Variants of a minibinder against goby Protein S100

The target is Protein S100 from Gobiidae.

Target sequence: MACKSRVSDAIATLVGVFHEYASKDCEEDHFKLSKSELKELMQKELDMDNVKDPAKLDELMKELDEDGDGQVDFLEFVGLVAGMACVCNDFIELMLSEQAKSE

Starting binder sequence: QMSEAEIRRLLKKPFFRFIRRFIRARRQGLNPEAALGLPDEEEEAPEAADEANPAIRALTDFFMPILVRIARRLVRRRQNQ

Folding the sequences together gives this model.
């Protein structure tokens, strides 16, 4: 994948990573992640290798898969990523606001 | 330099706001990205109520460490400019 711009690269990375981990069996839809595939993606791509409590991950998957289809589609994945980005953006704004006050 | 505790403190309010919207979107059958556009239904929800919610606790335990890591990277990047 050739990097042309940082935002374009980020979009291509998100799509490519999702596709790489999506089900290869394609029994239903090869653009969806099974529970185990999502776990692996999060462990390897969000640096979760050091999580040693699989019970916490199972609890998380239970909350994410409340509808019970057993899979996470691309919109659900991107929504989670976008939400984390928005939280981090709000963090930056709060940090900068507090630094301005201390002057 | 921001400590991990300071980072967690600043992340807490925006994180709980997002997680409440995320849970609400999923319970309404909406796509998770719709949570980004949902308004806050309650202006002043107590933080203790969020921390008592089992779904919020599970999501917090999982996502807060990730967000702290990302936030620390963002702080370092801004300091290196």

All structures and binding outcomes described here are computational predictions, not measurements.

When E33L and R78F are put into the starting binder, predicted affinity for the target holds. Binder Leu33 keeps the glutamate's contact with target Leu75 and adds Gly79, while Phe78 reaches target Ile92 as well as Leu96. Packing is lost elsewhere, against target Lys56, Leu57 and Leu64, which may offset these gains. The starting design remains the running best.

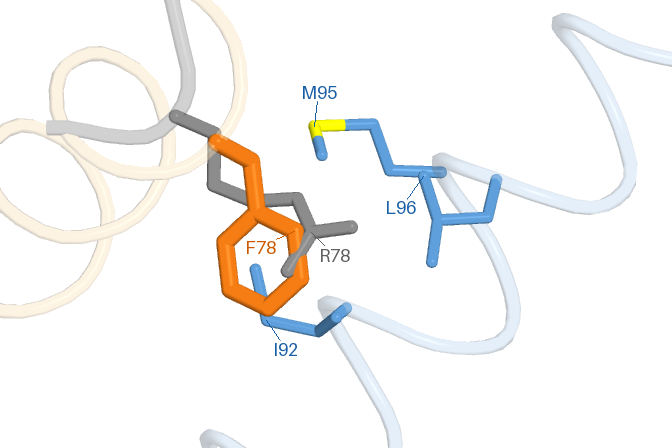
R78F, with the old side chain in gray, the new one in orange, and target Ile92, Met95 and Leu96 in blue. Dashes in these pictures mark polar contacts in a single prediction; the text follows the consensus of the predictions, so the two can differ.

The L11F, R26I, R27K variant is predicted to bind far worse, and its placement on the target is uncertain. In the running best, binder Leu11 rests on target Phe91, and Arg27 has no stable partner. Binder Arg26 forms a salt bridge with target Glu76 and a hydrogen bond to the Leu64 backbone. Isoleucine's side chain can make neither, a plausible cost, though the three changes are not separated.

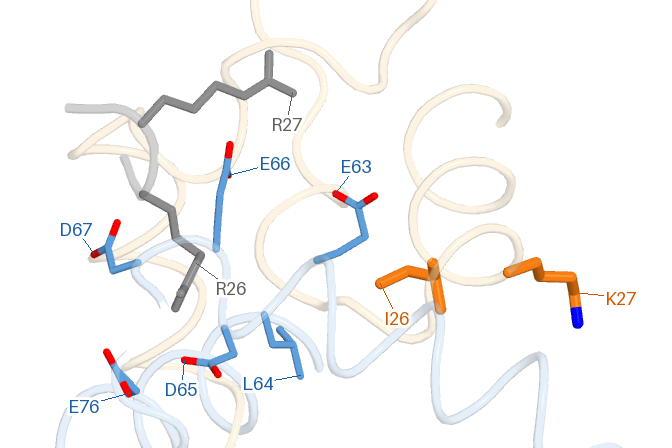
R26I and R27K, overlaid on the earlier design's pose, near target Glu63, Leu64, Glu66 and Glu76.

The design with F18W and N31G is classed as affinity-enhancing in the prediction. In binder helix 1, Phe18 lies against target Gly83 and Val87, and the larger tryptophan extends this to Leu80 and Met84. Glycine leaves room on a helix surface, which may suit a broad ring. In the binder loop, Gly31 trades the asparagine's contact with target Leu75 for a backbone hydrogen bond to Glu66. Either change could be responsible, and both carry forward in the new running best.

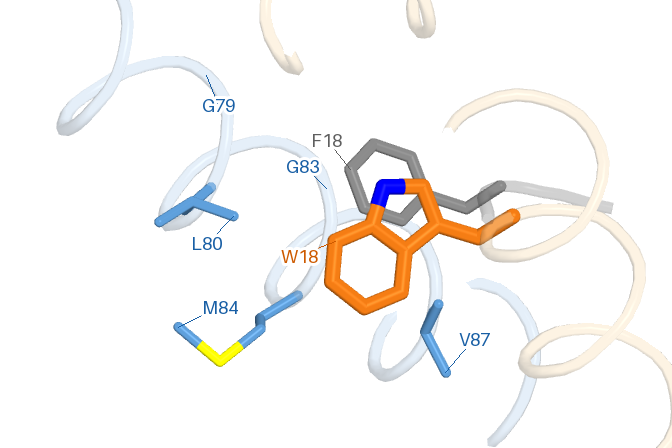
F18W beside target Gly79, Leu80, Gly83, Met84 and Val87.

With G31S and F62L, the binder is expected to bind far less tightly. No reliable complex emerges to explain why. Before the changes, binder Gly31 bonds to target Glu66, and Phe62, in helix 4, sits among target Met48, Val51, Lys56, Leu57 and Leu60. Serine may disfavor a loop shape open to glycine, but neither change is isolated here, and the design is dropped.

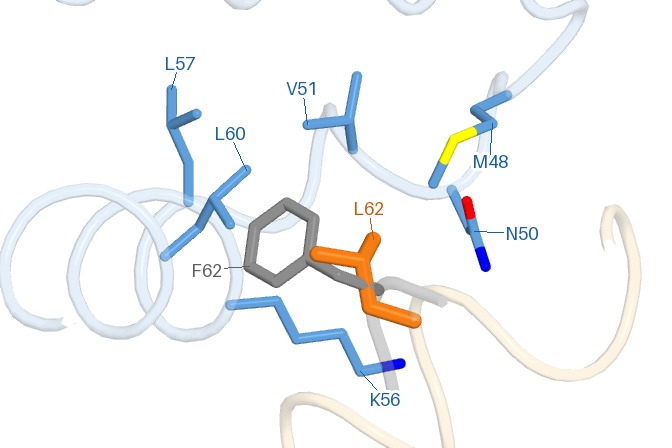
F62L among target Met48, Asn50, Val51, Lys56, Leu57 and Leu60.

When L10W and G29W are introduced, predicted affinity falls sharply. Binder Leu10 touches target Phe91 and Met95, whereas tryptophan keeps Phe91 and exchanges Met95 for Leu94 and Glu98. In the binder loop, Gly29 grazes target Glu66, and Trp29 finds no lasting partner. The binder also loses its Arg9 salt bridge to target Glu98, its Trp18 contact with Met84 and its Gly31 bond to Glu66, suggesting that the added bulk disturbs the fit.

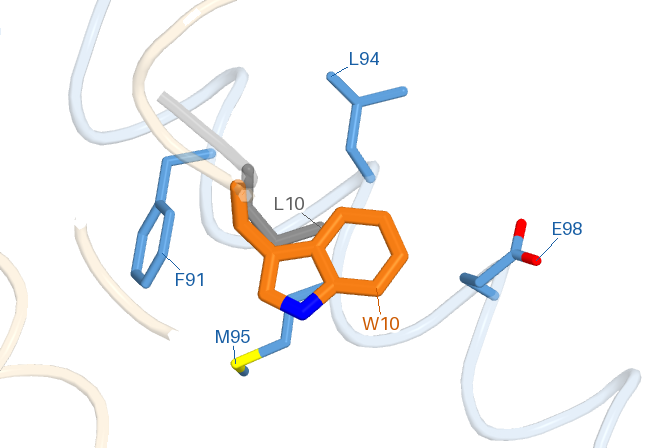
L10W near target Phe91, Leu94, Met95 and Glu98.

The E33L, I66P variant binds far worse in the prediction and cannot be placed with confidence. Binder Ile66 ordinarily presses against target Leu46 and Met48 from within helix 4. Proline lacks the backbone amide hydrogen that a helix relies on, so it is a likelier cause than Leu33, which was tolerated earlier.

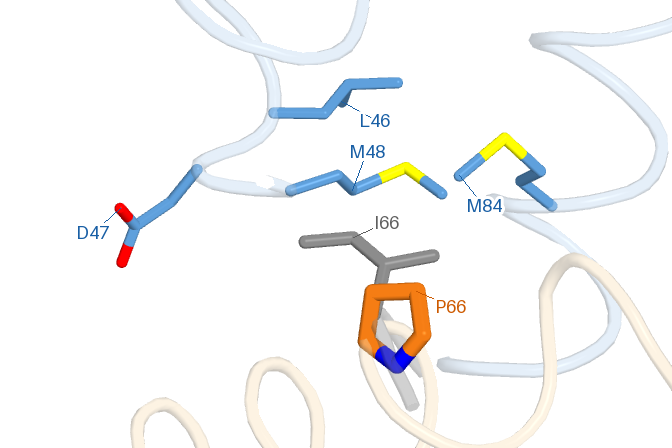
I66P beside target Leu46, Asp47, Met48 and Met84.

The pair E33L and R78F, now applied to the running best with Trp18 and Gly31, is computed to be affinity-neutral. Binder Leu33 removes a negative charge near target Glu66 and adds Gly79 to its Leu75 contact. Binder Phe78 again gains target Ile92, and Leu36 meets target Gly83. These contacts look favorable and do not explain the lack of improvement. The running best is unchanged.

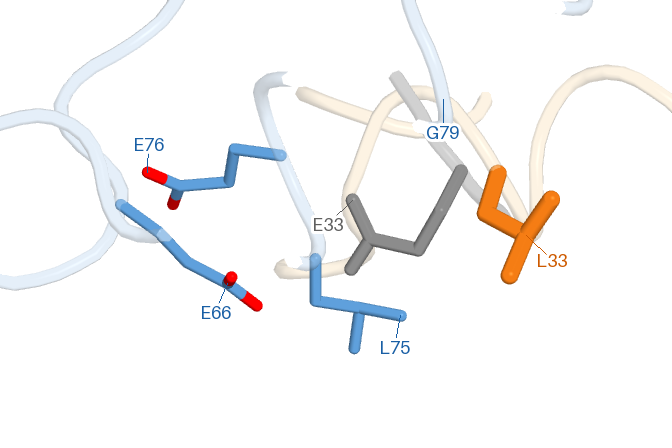
E33L near target Glu66, Leu75, Glu76 and Gly79.

With F16Y, E33L and D61E, the binder is expected to bind about as tightly, and the design is not kept. Binder position 16 has no consistent target contact with either ring, and Leu33 behaves as before. Binder Glu61 preserves the aspartate's salt bridge to target Lys56 and adds packing against it, as a longer side chain of equal charge can. Binder Ala58 loses touch with target Glu59.

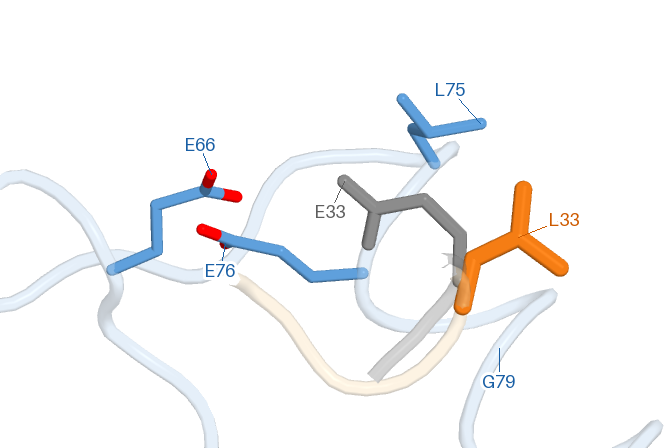
E33L with target Glu66, Leu75, Glu76 and Gly79 drawn around it.

When F22P, F63I and R73Q go into the binder, predicted affinity drops steeply, leaving no dependable bound structure. In the running best, binder Phe22 lies on target Glu63 and Leu64, Phe63 meets target Leu60 and Met84, and Arg73 only brushes target Asp47. Proline could distort helix 1, and the smaller isoleucine could underfill a hydrophobic site; their effects cannot be told apart.

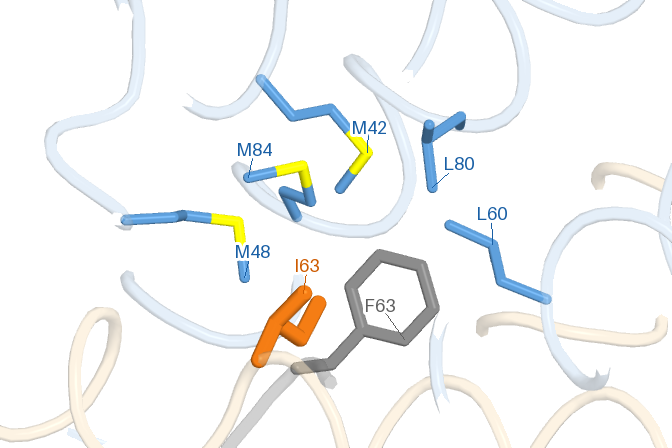
F63I among target Met42, Met48, Leu60, Leu80 and Met84.

The I7F, L10W, L30H variant is modelled as binding far worse, with no trustworthy position on the target. Binder Ile7 and Leu10 both flank target Phe91 in the running best, while loop residue Leu30 hardly reaches target Glu66. Larger rings may crowd the Phe91 site. Both designs with Trp10 fare badly, although each includes other changes.

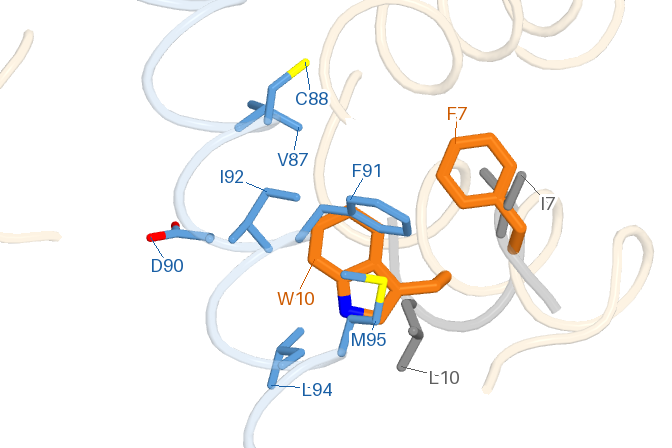
L10W and I7F, overlaid on the earlier design's pose, near target Val87, Phe91, Leu94 and Met95.

The design with F22I and L67D is classed as strongly affinity-reducing in the prediction, and its bound arrangement is unresolved. Binder Leu67 normally meets target Met84 and Val87. Aspartate would bring a charge onto this nonpolar surface, shedding water without an obvious partner in return. That is a likely penalty, though removing the binder's Phe22 ring from target Glu63 and Leu64 may contribute.

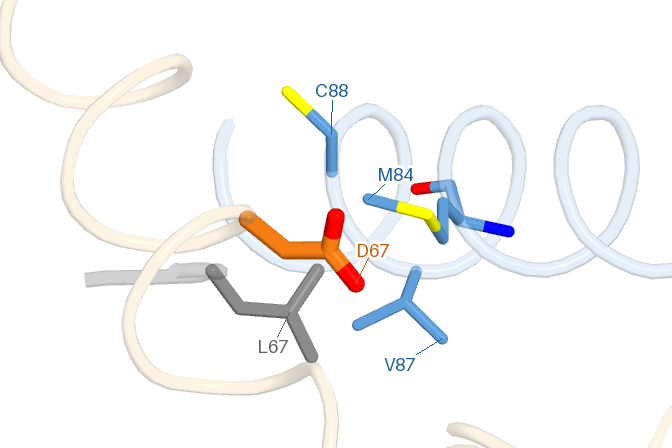
L67D beside target Met84, Val87 and Cys88.

With D61E and F62I, the binder is expected to bind about as tightly. Binder Ile62 retains target Met48 and Lys56 but gives up Val51, Leu57 and Leu60. Binder Glu61 keeps the salt bridge to target Lys56 and gains a backbone hydrogen bond to Asn50, while Arg69 bonds to the backbone of target Leu46. The polar gains may balance the lost packing, and the running best stands.

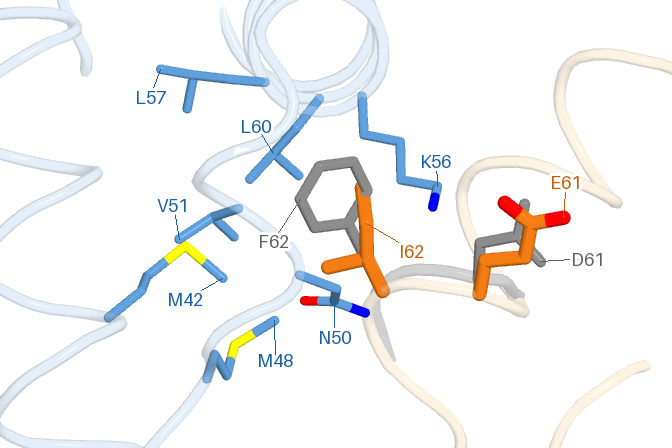
F62I and D61E near target Met48, Asn50, Val51, Lys56, Leu57 and Leu60.

When F62L and R78F are put in together, predicted affinity holds, and the design is not adopted. Binder Leu62 keeps target Val51, Lys56 and Leu60, releases Met48 and Leu57, and gains packing and a backbone hydrogen bond with Asn50. Position 62 therefore appears not to need an aromatic ring. Binder Phe78 once more adds target Ile92 without evident benefit.

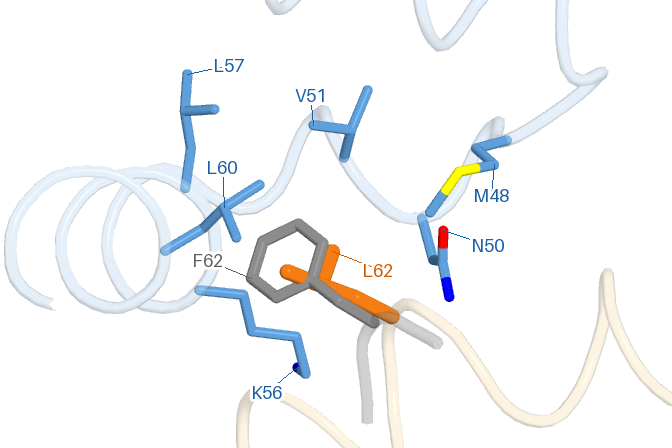
F62L with target Met48, Asn50, Val51, Lys56, Leu57 and Leu60.

The E33L, F62L, I66V variant is predicted to bind better. Binder Leu33 relieves the like-charge approach to target Glu66 and covers Leu75 and Gly79, while Leu62 again bonds through its backbone to target Asn50. Binder Val66 keeps the isoleucine's contacts with target Leu46 and Met48 and, despite being smaller, adds Met84, perhaps because helix 4 seats differently. E33L and F62L have each appeared in neutral designs, so the gain may come from I66V or from the combination. All three carry forward in the new running best.

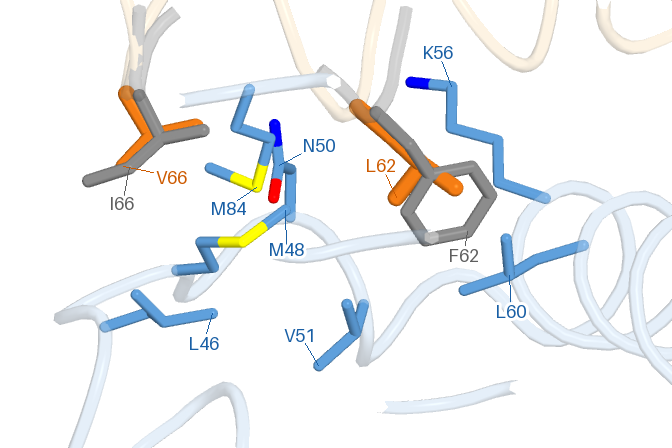
F62L and I66V near target Leu46, Met48, Asn50, Val51, Lys56, Leu60 and Met84.

The design with F15L and D61E is computed to be affinity-neutral and is not kept. Binder position 15 only skims target Val87 with either side chain. Binder Glu61 reproduces the aspartate's backbone bond to target Asn50 and its packing and salt bridge with Lys56. The chemistry at both sites changes little, and new contacts elsewhere with target Glu59, Leu60 and Glu63 bring no clear advantage.

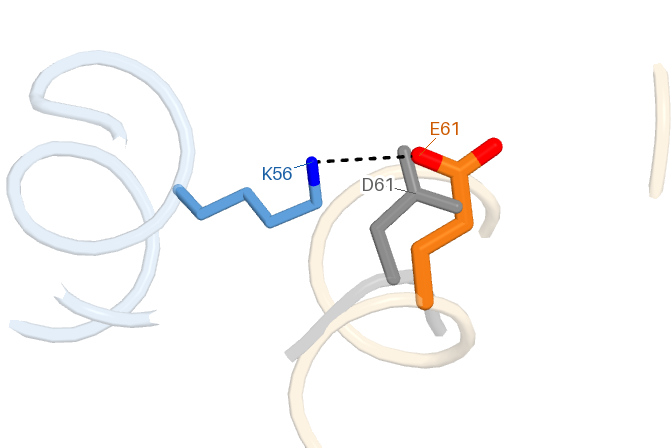
D61E beside target Lys56.

With P14M, W18L and L62N, the binder is expected to bind less tightly. Binder Met14 adds target Phe91 to the proline's contacts with Asp90 and Leu94. However, binder Leu18 no longer reaches target Leu80 or Met84, and the polar Asn62 loses target Asn50, Val51 and Lys56, touching only Met48 and Leu60. Poorer hydrophobic coverage at these two sites together may explain the decline, but no single change can be blamed.

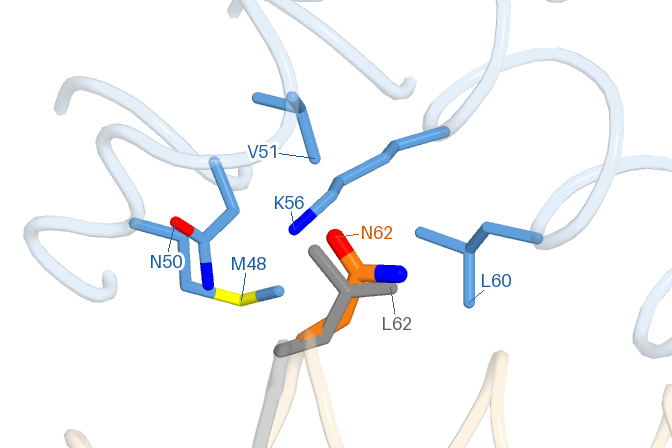
L62N among target Met48, Asn50, Val51, Lys56 and Leu60.

When W18V, I23Y and D61Q are introduced, predicted affinity holds. Binder Val18 retains only target Val87, while Tyr23 settles against target Glu63, which isoleucine scarcely reached. Binder Gln61 replaces the salt bridge to target Lys56 with a hydrogen bond. The tyrosine and new helix 4 contacts with target Met48, Glu59 and Val87 may compensate for the missing tryptophan. Neither that ring nor the charge at 61 seems indispensable, though the running best keeps both.

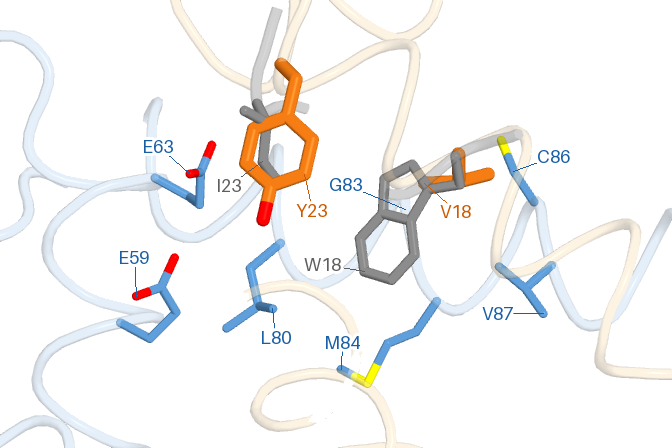
W18V and I23Y near target Glu63, Leu80, Gly83, Met84 and Val87.

The A58G, R78P variant binds worse in the prediction. Binder Ala58 fits against target Lys56 and Glu59, whereas glycine keeps only a faint contact with Glu59. Binder Pro78 loses the arginine's contact with target Leu96, and Ala55 parts from target Glu59. Glycine and proline both tend to destabilize helices, so a less stable helix 4 may compound the lost packing.

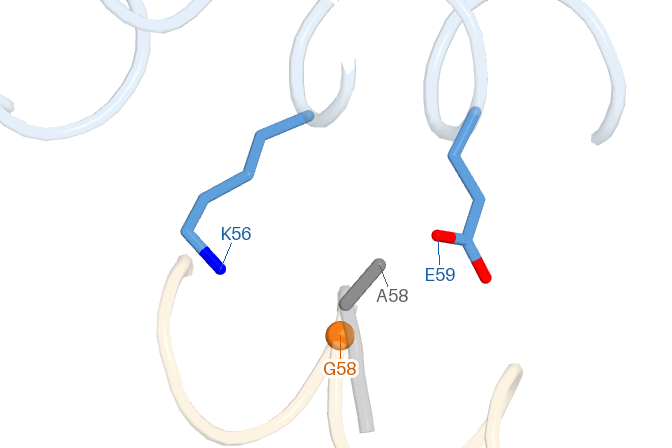
A58G beside target Lys56 and Glu59.

The design with R9K and F22K is classed as affinity-neutral in the prediction and is not retained. Binder Lys9 lacks the arginine's salt bridge to target Glu98, and Lys22 only grazes target Glu63 and Leu64, where phenylalanine packed. Meanwhile, binder Arg26 gains a salt bridge to target Glu63, and Pro32 shifts from target Gly79 to Glu66 and Leu75. This acidic part of the target may accept charge pairing in place of some nonpolar contact.

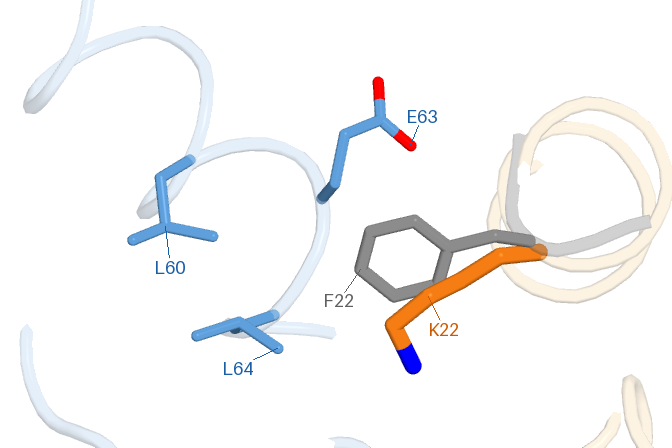
F22K near target Leu60, Glu63 and Leu64.

The best design overall carries F18W, N31G, E33L, F62L and I66V. It is predicted to bind far better than the starting design, and its interface is modelled with confidence.

Final binder sequence: QMSEAEIRRLLKKPFFRWIRRFIRARRQGLGPLAALGLPDEEEEAPEAADEANPAIRALTDLFMPVLVRIARRLVRRRQNQ

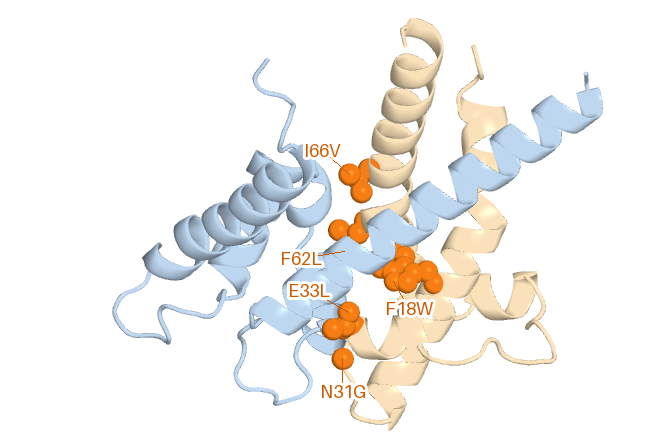
The whole final complex, with the target in pale blue, the binder in pale orange and the side chains that differ from the start as orange spheres.

The predictions favor a binder that covers the target's hydrophobic helix surfaces with nonpolar side chains of fitting size. Binder Trp18, Phe63, Val66 and Leu67 gather around target Met84, with Phe63 and Val66 extending to Met48. Binder Met2, Ile7, Leu10, Leu11, Ala71 and Val75 surround target Phe91, where small or medium side chains appear preferable to added rings. The improved designs have tryptophan at binder position 18 together with glycine at 31, then leucine at 33 and 62 together with valine at 66, and credit belongs to these sets. Position 62 accepts phenylalanine, leucine or isoleucine, and position 18 tolerates valine in one combination.

Polar contacts border this surface: binder Arg9 with target Glu98, binder Asp61 with target Lys56, and binder Arg26 and Arg69 with the target backbone. Positions 9 and 61 accept other polar side chains, and phenylalanine at 78 adds contact without a predicted gain. The predictions disfavor designs that put proline at helical positions 22, 66 or 78, glycine at 58, aspartate at 67, asparagine at 62 or tryptophan at 10, or that replace Arg26 or Phe63 with isoleucine, although each of these is inferred from designs with several changes.